User: How does a nanobody grip a largely greasy surface with a charged arginine among its leucines and aromatic rings? The target is an RNase H type-1 domain-containing protein from Sphingomonas.

Target: MKVFFDGGCRPAGMEWAVVIAGRAQFGDDLGPGTSMAAEWLALLAAIRLADAQGIDDPLFLGDAAAVIQQATGKVRCPSACRPYFEALPRPGSSLRIRYLRRTQNLAGIALDARRL

Starting nanobody: AVQLQASGGGFVQPGGSLRLSCAASGFTSSIDNMGWFRQAPGKEREFVSYIDGLLGTTYYADSVKGRFTISRDNSKNTVYLQMNSLRAEDTATYYCAKGPPYRRLTSPSDVDYWGQGTQVTVSS

Predicted complex (target, then binder):
């Protein structure tokens, strides 16, 4: 099942959106941070929500190529994001995380649309 | 170093209400789990409530569900516990707790940082 994730960083703080089966979920008031940290938090929220909903073999989709490369081990993550990397599930990690363009990211569309 | 400053305890009659506050200071991540435990004399410290820092979802022990409400304000790094319909069995020292993300915060062994206790006494 496809699980879309997107993070953003606004003056009020970091936020995330996750879309599963056409249903959007959001987190906000996450404190100050960066766009990269917010994308990491969105990925972690997506993993947690997919697990909580019992989704078998989820495919995580996002438009943060750098975070995806860091999470899949292809690029070393910055020290500021290392705690997020260390929070990923490790034993039997079969996480499928793929890039898609911003215009195709349902979570990014949902995040942009929720402004009041 | 992380510090947790709890306040708002007191003496109240059965059926009354109290609101506990816990302010976190030091470098902290807003995604850490925060919550409340309590300990009555002669008993082990037990889970009351927590809020998931990443997801914002709230959890309650069965004994307080429907009467207590946890909330947060991350602009102030503060977590609140609104306690309504208080009963004598709610009498305890209440402890603010902070734990790592991605683990539930329902056992004392899950806690990374404890605040000092604040006494809640419910008596006629």
């Amino acid at each position: 099942m496809k699980v879309f994730f997107d993070g953003g960083c606004r003056p009020a703080g970091m936020e995330w959106a996750v879309v599963i089966a056409g249903r959007a979920q959001f987190g906000d008031d996450l404190g100050p941070g960066t766009s990269m940290a917010a994308e990491w938090l969105a990925l972690l929220a997506a993993i947690r929500l997919a697990d909580a909903q019992g989704i078998d073999d989820p495919l995580f989709l996002g438009d943060a190529a750098a975070v995806i490369q860091q999470a899949t081990g292809k690029v070393r993550c910055p020290s500021a994001c290392r705690p997020y990397f260390e929070a990923l599930p490790r034993p039997g990690s079969s996480l499928r995380i793929r890039y898609l363009r911003r215009t195709q990211n349902l979570a990014g569309i949902a995040l942009d649309a929720r402004r009041l | 170093a992380v510090q947790l400053q709890a306040s708002g305890g007191g003496f109240v009659q059965p059926g009354g209400s109290l609101r506990l506050s816990c302010a976190a200071s030091g470098f902290t991540s807003s995604i850490d789990n925060m919550g409340w435990f309590r300990q009555a004399p002669g008993k082990e410290r037990e889970f009351v409530s927590y809020i998931d820092g990443l997801l914002g979802t709230t959890y309650y022990a069965d004994s307080v569900k429907g009467r207590f409400t946890i909330s947060r304000d991350n602009s102030k790094n503060t977590v609140y516990l609104q306690m309504n319909s208080l009963r004598a069995e709610d009498t305890a020292t209440y402890y603010c707790a902070k734990g790592p993300p991605y683990r539930r915060l329902t056992s004392p062994s899950d806690v990374d940082y404890w605040g000092q206790g604040t006494q809640v006494t419910v008596s006629s």

Expert: It has to bury nonpolar surface while leaving polar groups with partners or access to water. All structures and outcomes here are computed, not measured. Numbering runs sequentially along each chain, with no antibody scheme, and each variant is compared with the parent sequence, the best design so far.

User: Would dropping S30W from the panel mean missing a better binder?

Expert: No, predicted binding declines. In CDR1, binder S30 hydrogen-bonds to the backbone of target L30. Tryptophan trades that bond for packing against target loop residues L30 and P32, apparently a poor exchange.

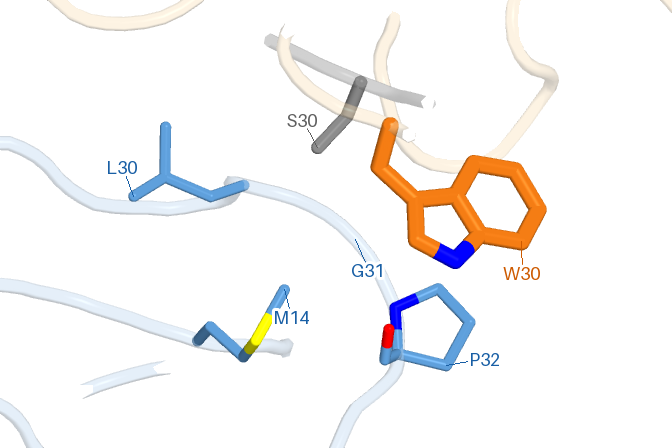
S30W, with the old side chain gray, the new one orange, and target M14, L30, G31 and P32 blue. Throughout, dashed lines are the polar contacts of just the one model drawn; the discussion ignores those that don't recur across predictions.

User: True or false: S30V would cost some binding.

Expert: False; it gains predicted binding and is carried forward. Valine also gives up the hydrogen bond, and binder I31 loses contact with target L41. However, V30 rests against target L30, where a compact nonpolar group seems to fit better than a bulky ring.

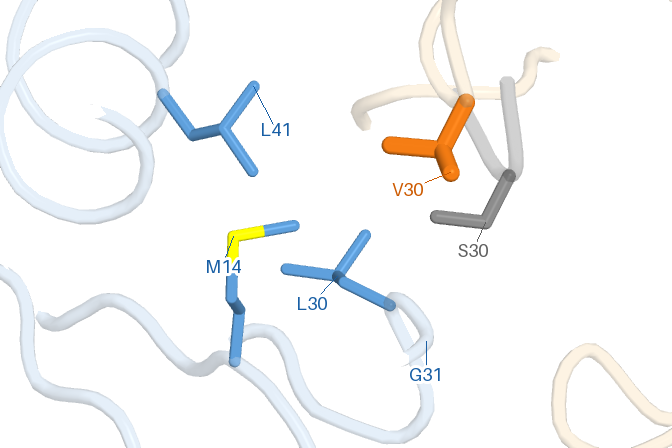
S30V beside target M14, L30, G31 and L41.

User: Evaluate V30R: better binder, worse binder, or equivalent?

Expert: Worse, as modelled. Arginine only grazes target L30, G31 and P32, so it probably offers little to replace valine's packing.

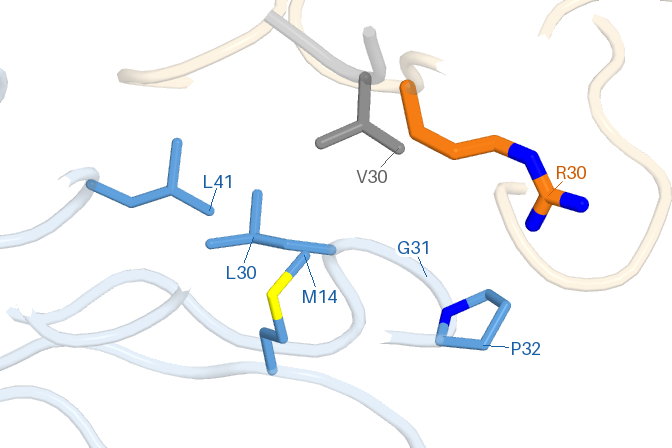
V30R beside target M14, L30, G31, P32 and L41.

User: Is the D52S variant predicted to be the better binder?

Expert: No, predicted comparable, so D52 stays. This CDR2 aspartate forms a salt bridge with target R48, while serine has no lasting contact. The nanobody also sits differently, so the tie doesn't show that the bridge is dispensable in the original arrangement.

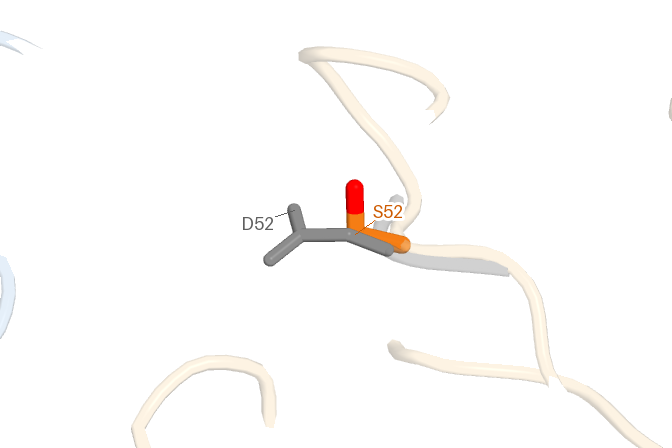
D52S, with the old binder laid onto the new pose and no target residue close enough to draw.

User: Rate S29F as positive, negative, or null for affinity.

Expert: Positive, by prediction, and it joins the parent sequence. Binder S29 in CDR1 brushes target P83 and Y84, whereas phenylalanine finds no consistent partner. Elsewhere, binder Y102 gains a hydrogen bond to the backbone of target L44. The benefit may be indirect, perhaps through loop shape; F29's own contacts don't explain it.

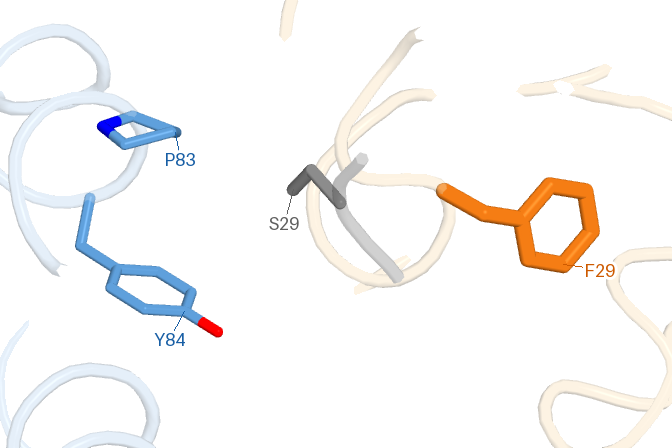
S29F beside target P83 and Y84.

User: If I skip I31M, do I miss a better binder?

Expert: No, binding is expected to decline. Binder I31 in CDR1 lies against target helix residues P83 and Y84. Methionine keeps both and reaches target L41 and A87 too. Ordering its flexible chain may cost more than the added contact repays.

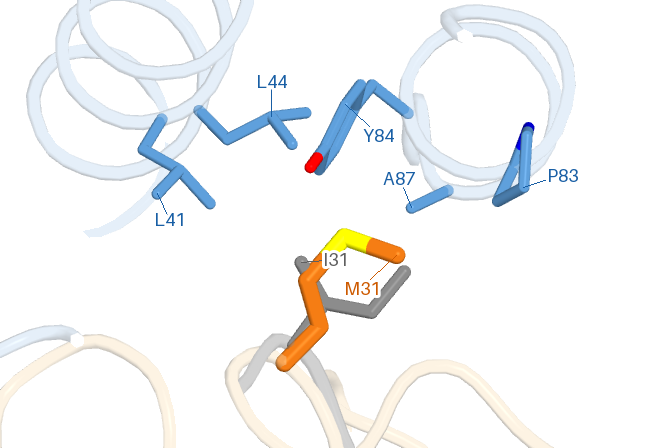
I31M beside target L41, L44, P83, Y84 and A87.

User: True or false: V30R, now alongside F29, would cost some binding.

Expert: True, and the predicted loss is large. Valine here packs against target L30 and L41; arginine instead meets target M14 and hydrogen-bonds to the L30 backbone. Binder I31, L54 and P101 gain contacts with target R48, but binder Y102 loses its hydrogen bond. In both backgrounds, arginine seems a poor substitute for compact nonpolar packing.

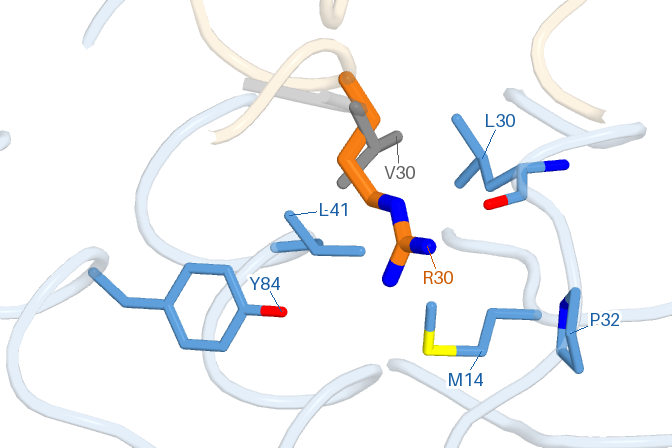
V30R beside target M14, L30, P32, L41 and Y84.

User: Evaluate L54F: better, worse, or equivalent?

Expert: A far worse binder, by prediction. Binder L54 in CDR2 nestles against target L41 and L44, and its backbone hydrogen-bonds to target W16. Phenylalanine touches target L44 and A45 but loses L41 and that bond. The larger, rigid ring may displace the loop.

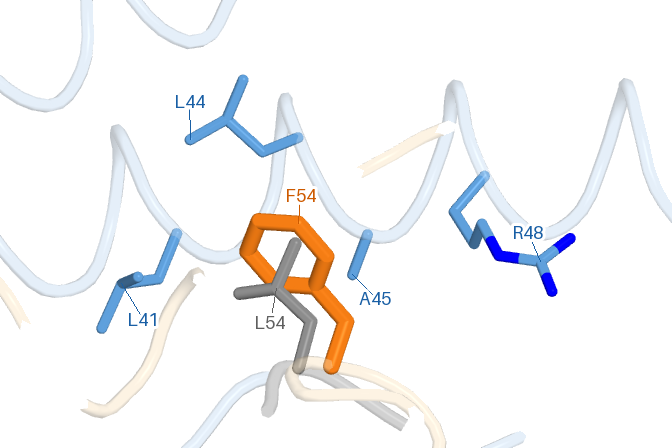
L54F beside target L41, L44, A45 and R48.

User: Is L55T predicted to be the better binder?

Expert: No, predicted far worse. Binder L55 in CDR2 covers target W16, R48 and L49; threonine keeps the last two but swaps W16 for A45. Binder I31 and L54 gain contacts with target R48, while binder N74 loses its packing on target L30 and binder Y102 its hydrogen bond. Threonine is probably too short and polar for this patch.

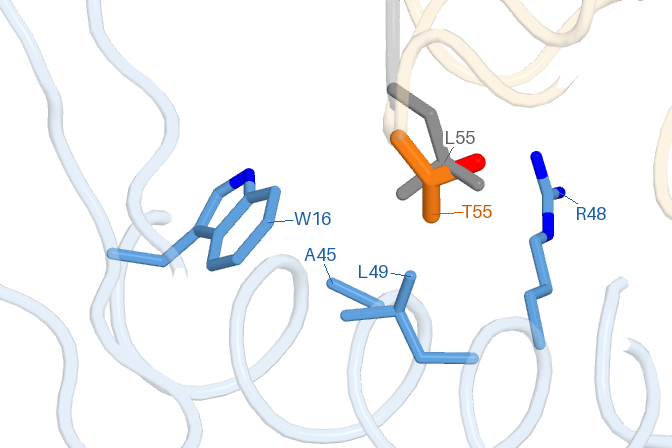
L55T beside target W16, A45, R48 and L49.

User: Rate P100K for affinity: positive, negative, or null?

Expert: Null, as computed, so proline stays. Neither residue at this CDR3 position holds a contact with the target, which probably explains the indifference.

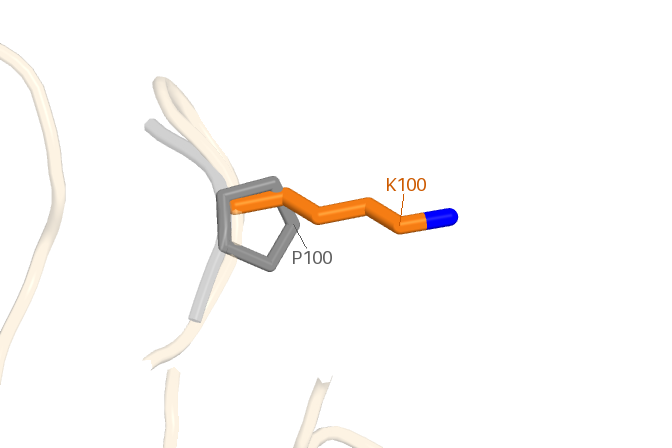
P100K, with no target residue close enough to draw.

User: Would leaving out D52G mean missing a better binder?

Expert: No, predicted binding falls sharply. The salt bridge to target R48 disappears, glycine makes no stable contact, and the nanobody shifts position. Serine loses the bridge without this penalty, though in an earlier parent sequence, so charge alone is an incomplete explanation. Glycine's backbone flexibility may contribute.

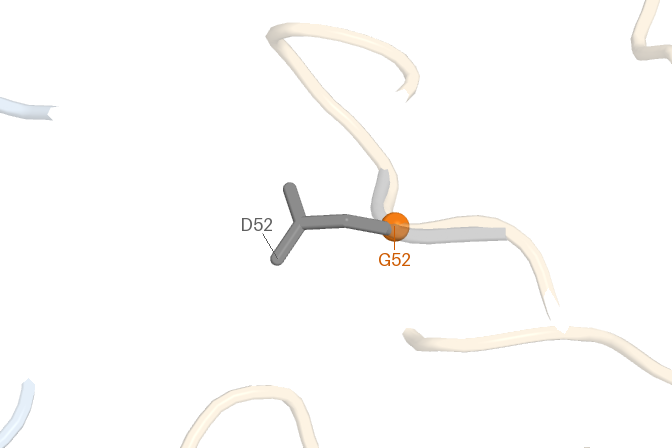
D52G, with the old binder laid onto the new pose and no target residue close enough to draw.

User: True or false: L55E would cost some binding.

Expert: True; predicted binding is far weaker. No reliable bound arrangement emerges, so glutamate's contacts are unknown. Although target R48 offers an opposite charge, leucine also covers target W16 and L49, where burying a carboxylate would probably be costly.

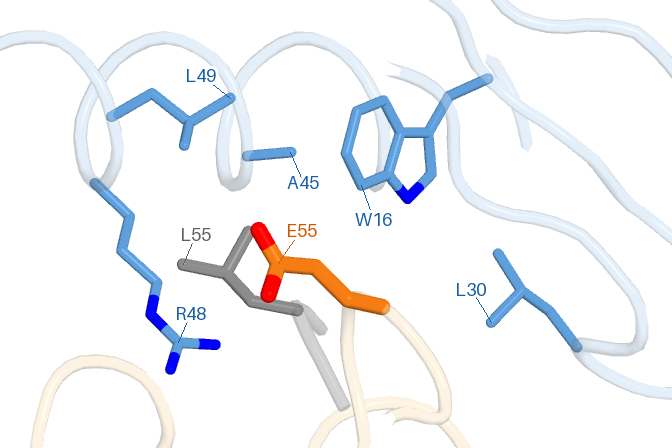
L55E beside target W16, L30, A45, R48 and L49.

User: Evaluate Y102E: better, worse, or equivalent?

Expert: Equivalent, as modelled, so tyrosine stays in CDR3. Glutamate keeps the packing against target R48 and P89 but loses the hydrogen bond to the target L44 backbone. Attraction to R48 might compensate, although no salt bridge appears.

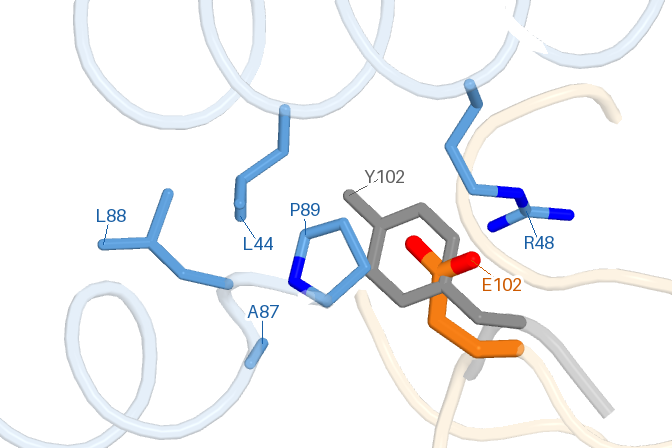
Y102E beside target L44, R48, A87, L88 and P89.

User: Is D52E predicted to be the better binder?

Expert: Yes, predicted far better, and it is carried forward. Both acids form a salt bridge with target R48, but glutamate's extra methylene may allow a more comfortable geometry. Binder Y102 gains packing on target L44, while binder L54 loses its bond to target W16 and its contact with L41. The contacts alone don't explain so large a gain.

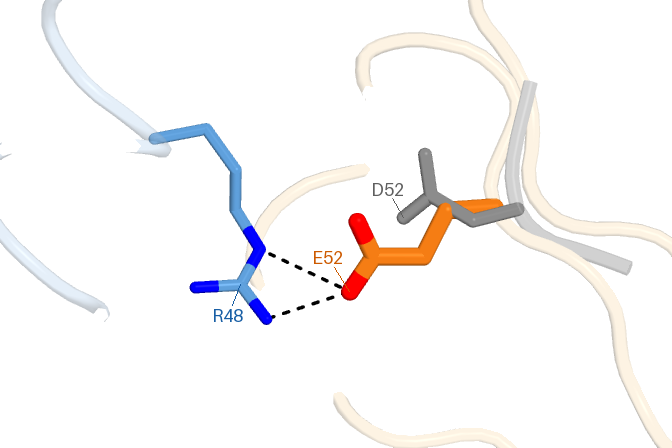
D52E beside target R48.

User: Rate I31L as positive, negative, or null.

Expert: Null is the prediction, and isoleucine stays. Leucine retains target P83, Y84 and A87 and adds L41. As with methionine, touching more of the target brings no expected advantage.

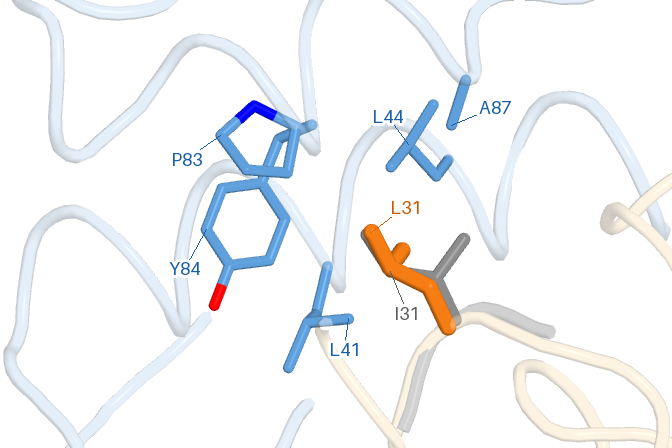
I31L beside target L41, L44, P83, Y84 and A87.

User: Would dropping L55I mean missing a better binder?

Expert: No, it is predicted to bind about the same, so leucine stays. Both isomers cover target W16, A45, R48 and L49, and binder L54 regains its backbone bond to W16. Unlike threonine or glutamate, isoleucine preserves both size and nonpolar character, which probably explains the tolerance.

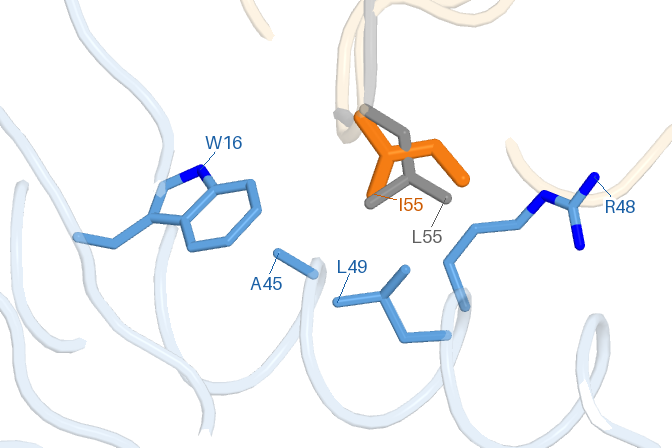
L55I beside target W16, A45, R48 and L49.

User: Which design is best overall, and what does this target want?

Expert: The design carrying S29F, S30V and D52E has a confidently modelled interface and is predicted to bind far better than the start.

Final nanobody: AVQLQASGGGFVQPGGSLRLSCAASGFTFVIDNMGWFRQAPGKEREFVSYIEGLLGTTYYADSVKGRFTISRDNSKNTVYLQMNSLRAEDTATYYCAKGPPYRRLTSPSDVDYWGQGTQVTVSS

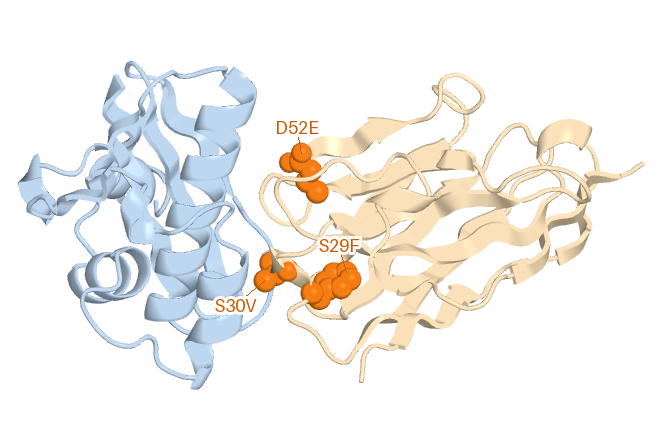
The final complex, with the target pale blue, the binder pale orange, and the changed side chains as orange spheres.

The predictions favor well-fitted nonpolar side chains around a salt bridge. Glutamate is preferred at binder position 52, pairing with target R48, which also hydrogen-bonds to binder Y59. Around it, they favor the binder having valine at 30, isoleucine or leucine at 31 and 55, and leucine at 54, with phenylalanine at 29 perhaps helping indirectly. Binder T28, N74 and Y102 add contacts, though position 102 tolerates glutamate.

They disfavor tryptophan or arginine at binder position 30, methionine at 31, glycine at 52, phenylalanine at 54, and threonine or glutamate at 55. On this surface, size and shape appear to matter more than simply adding contacts.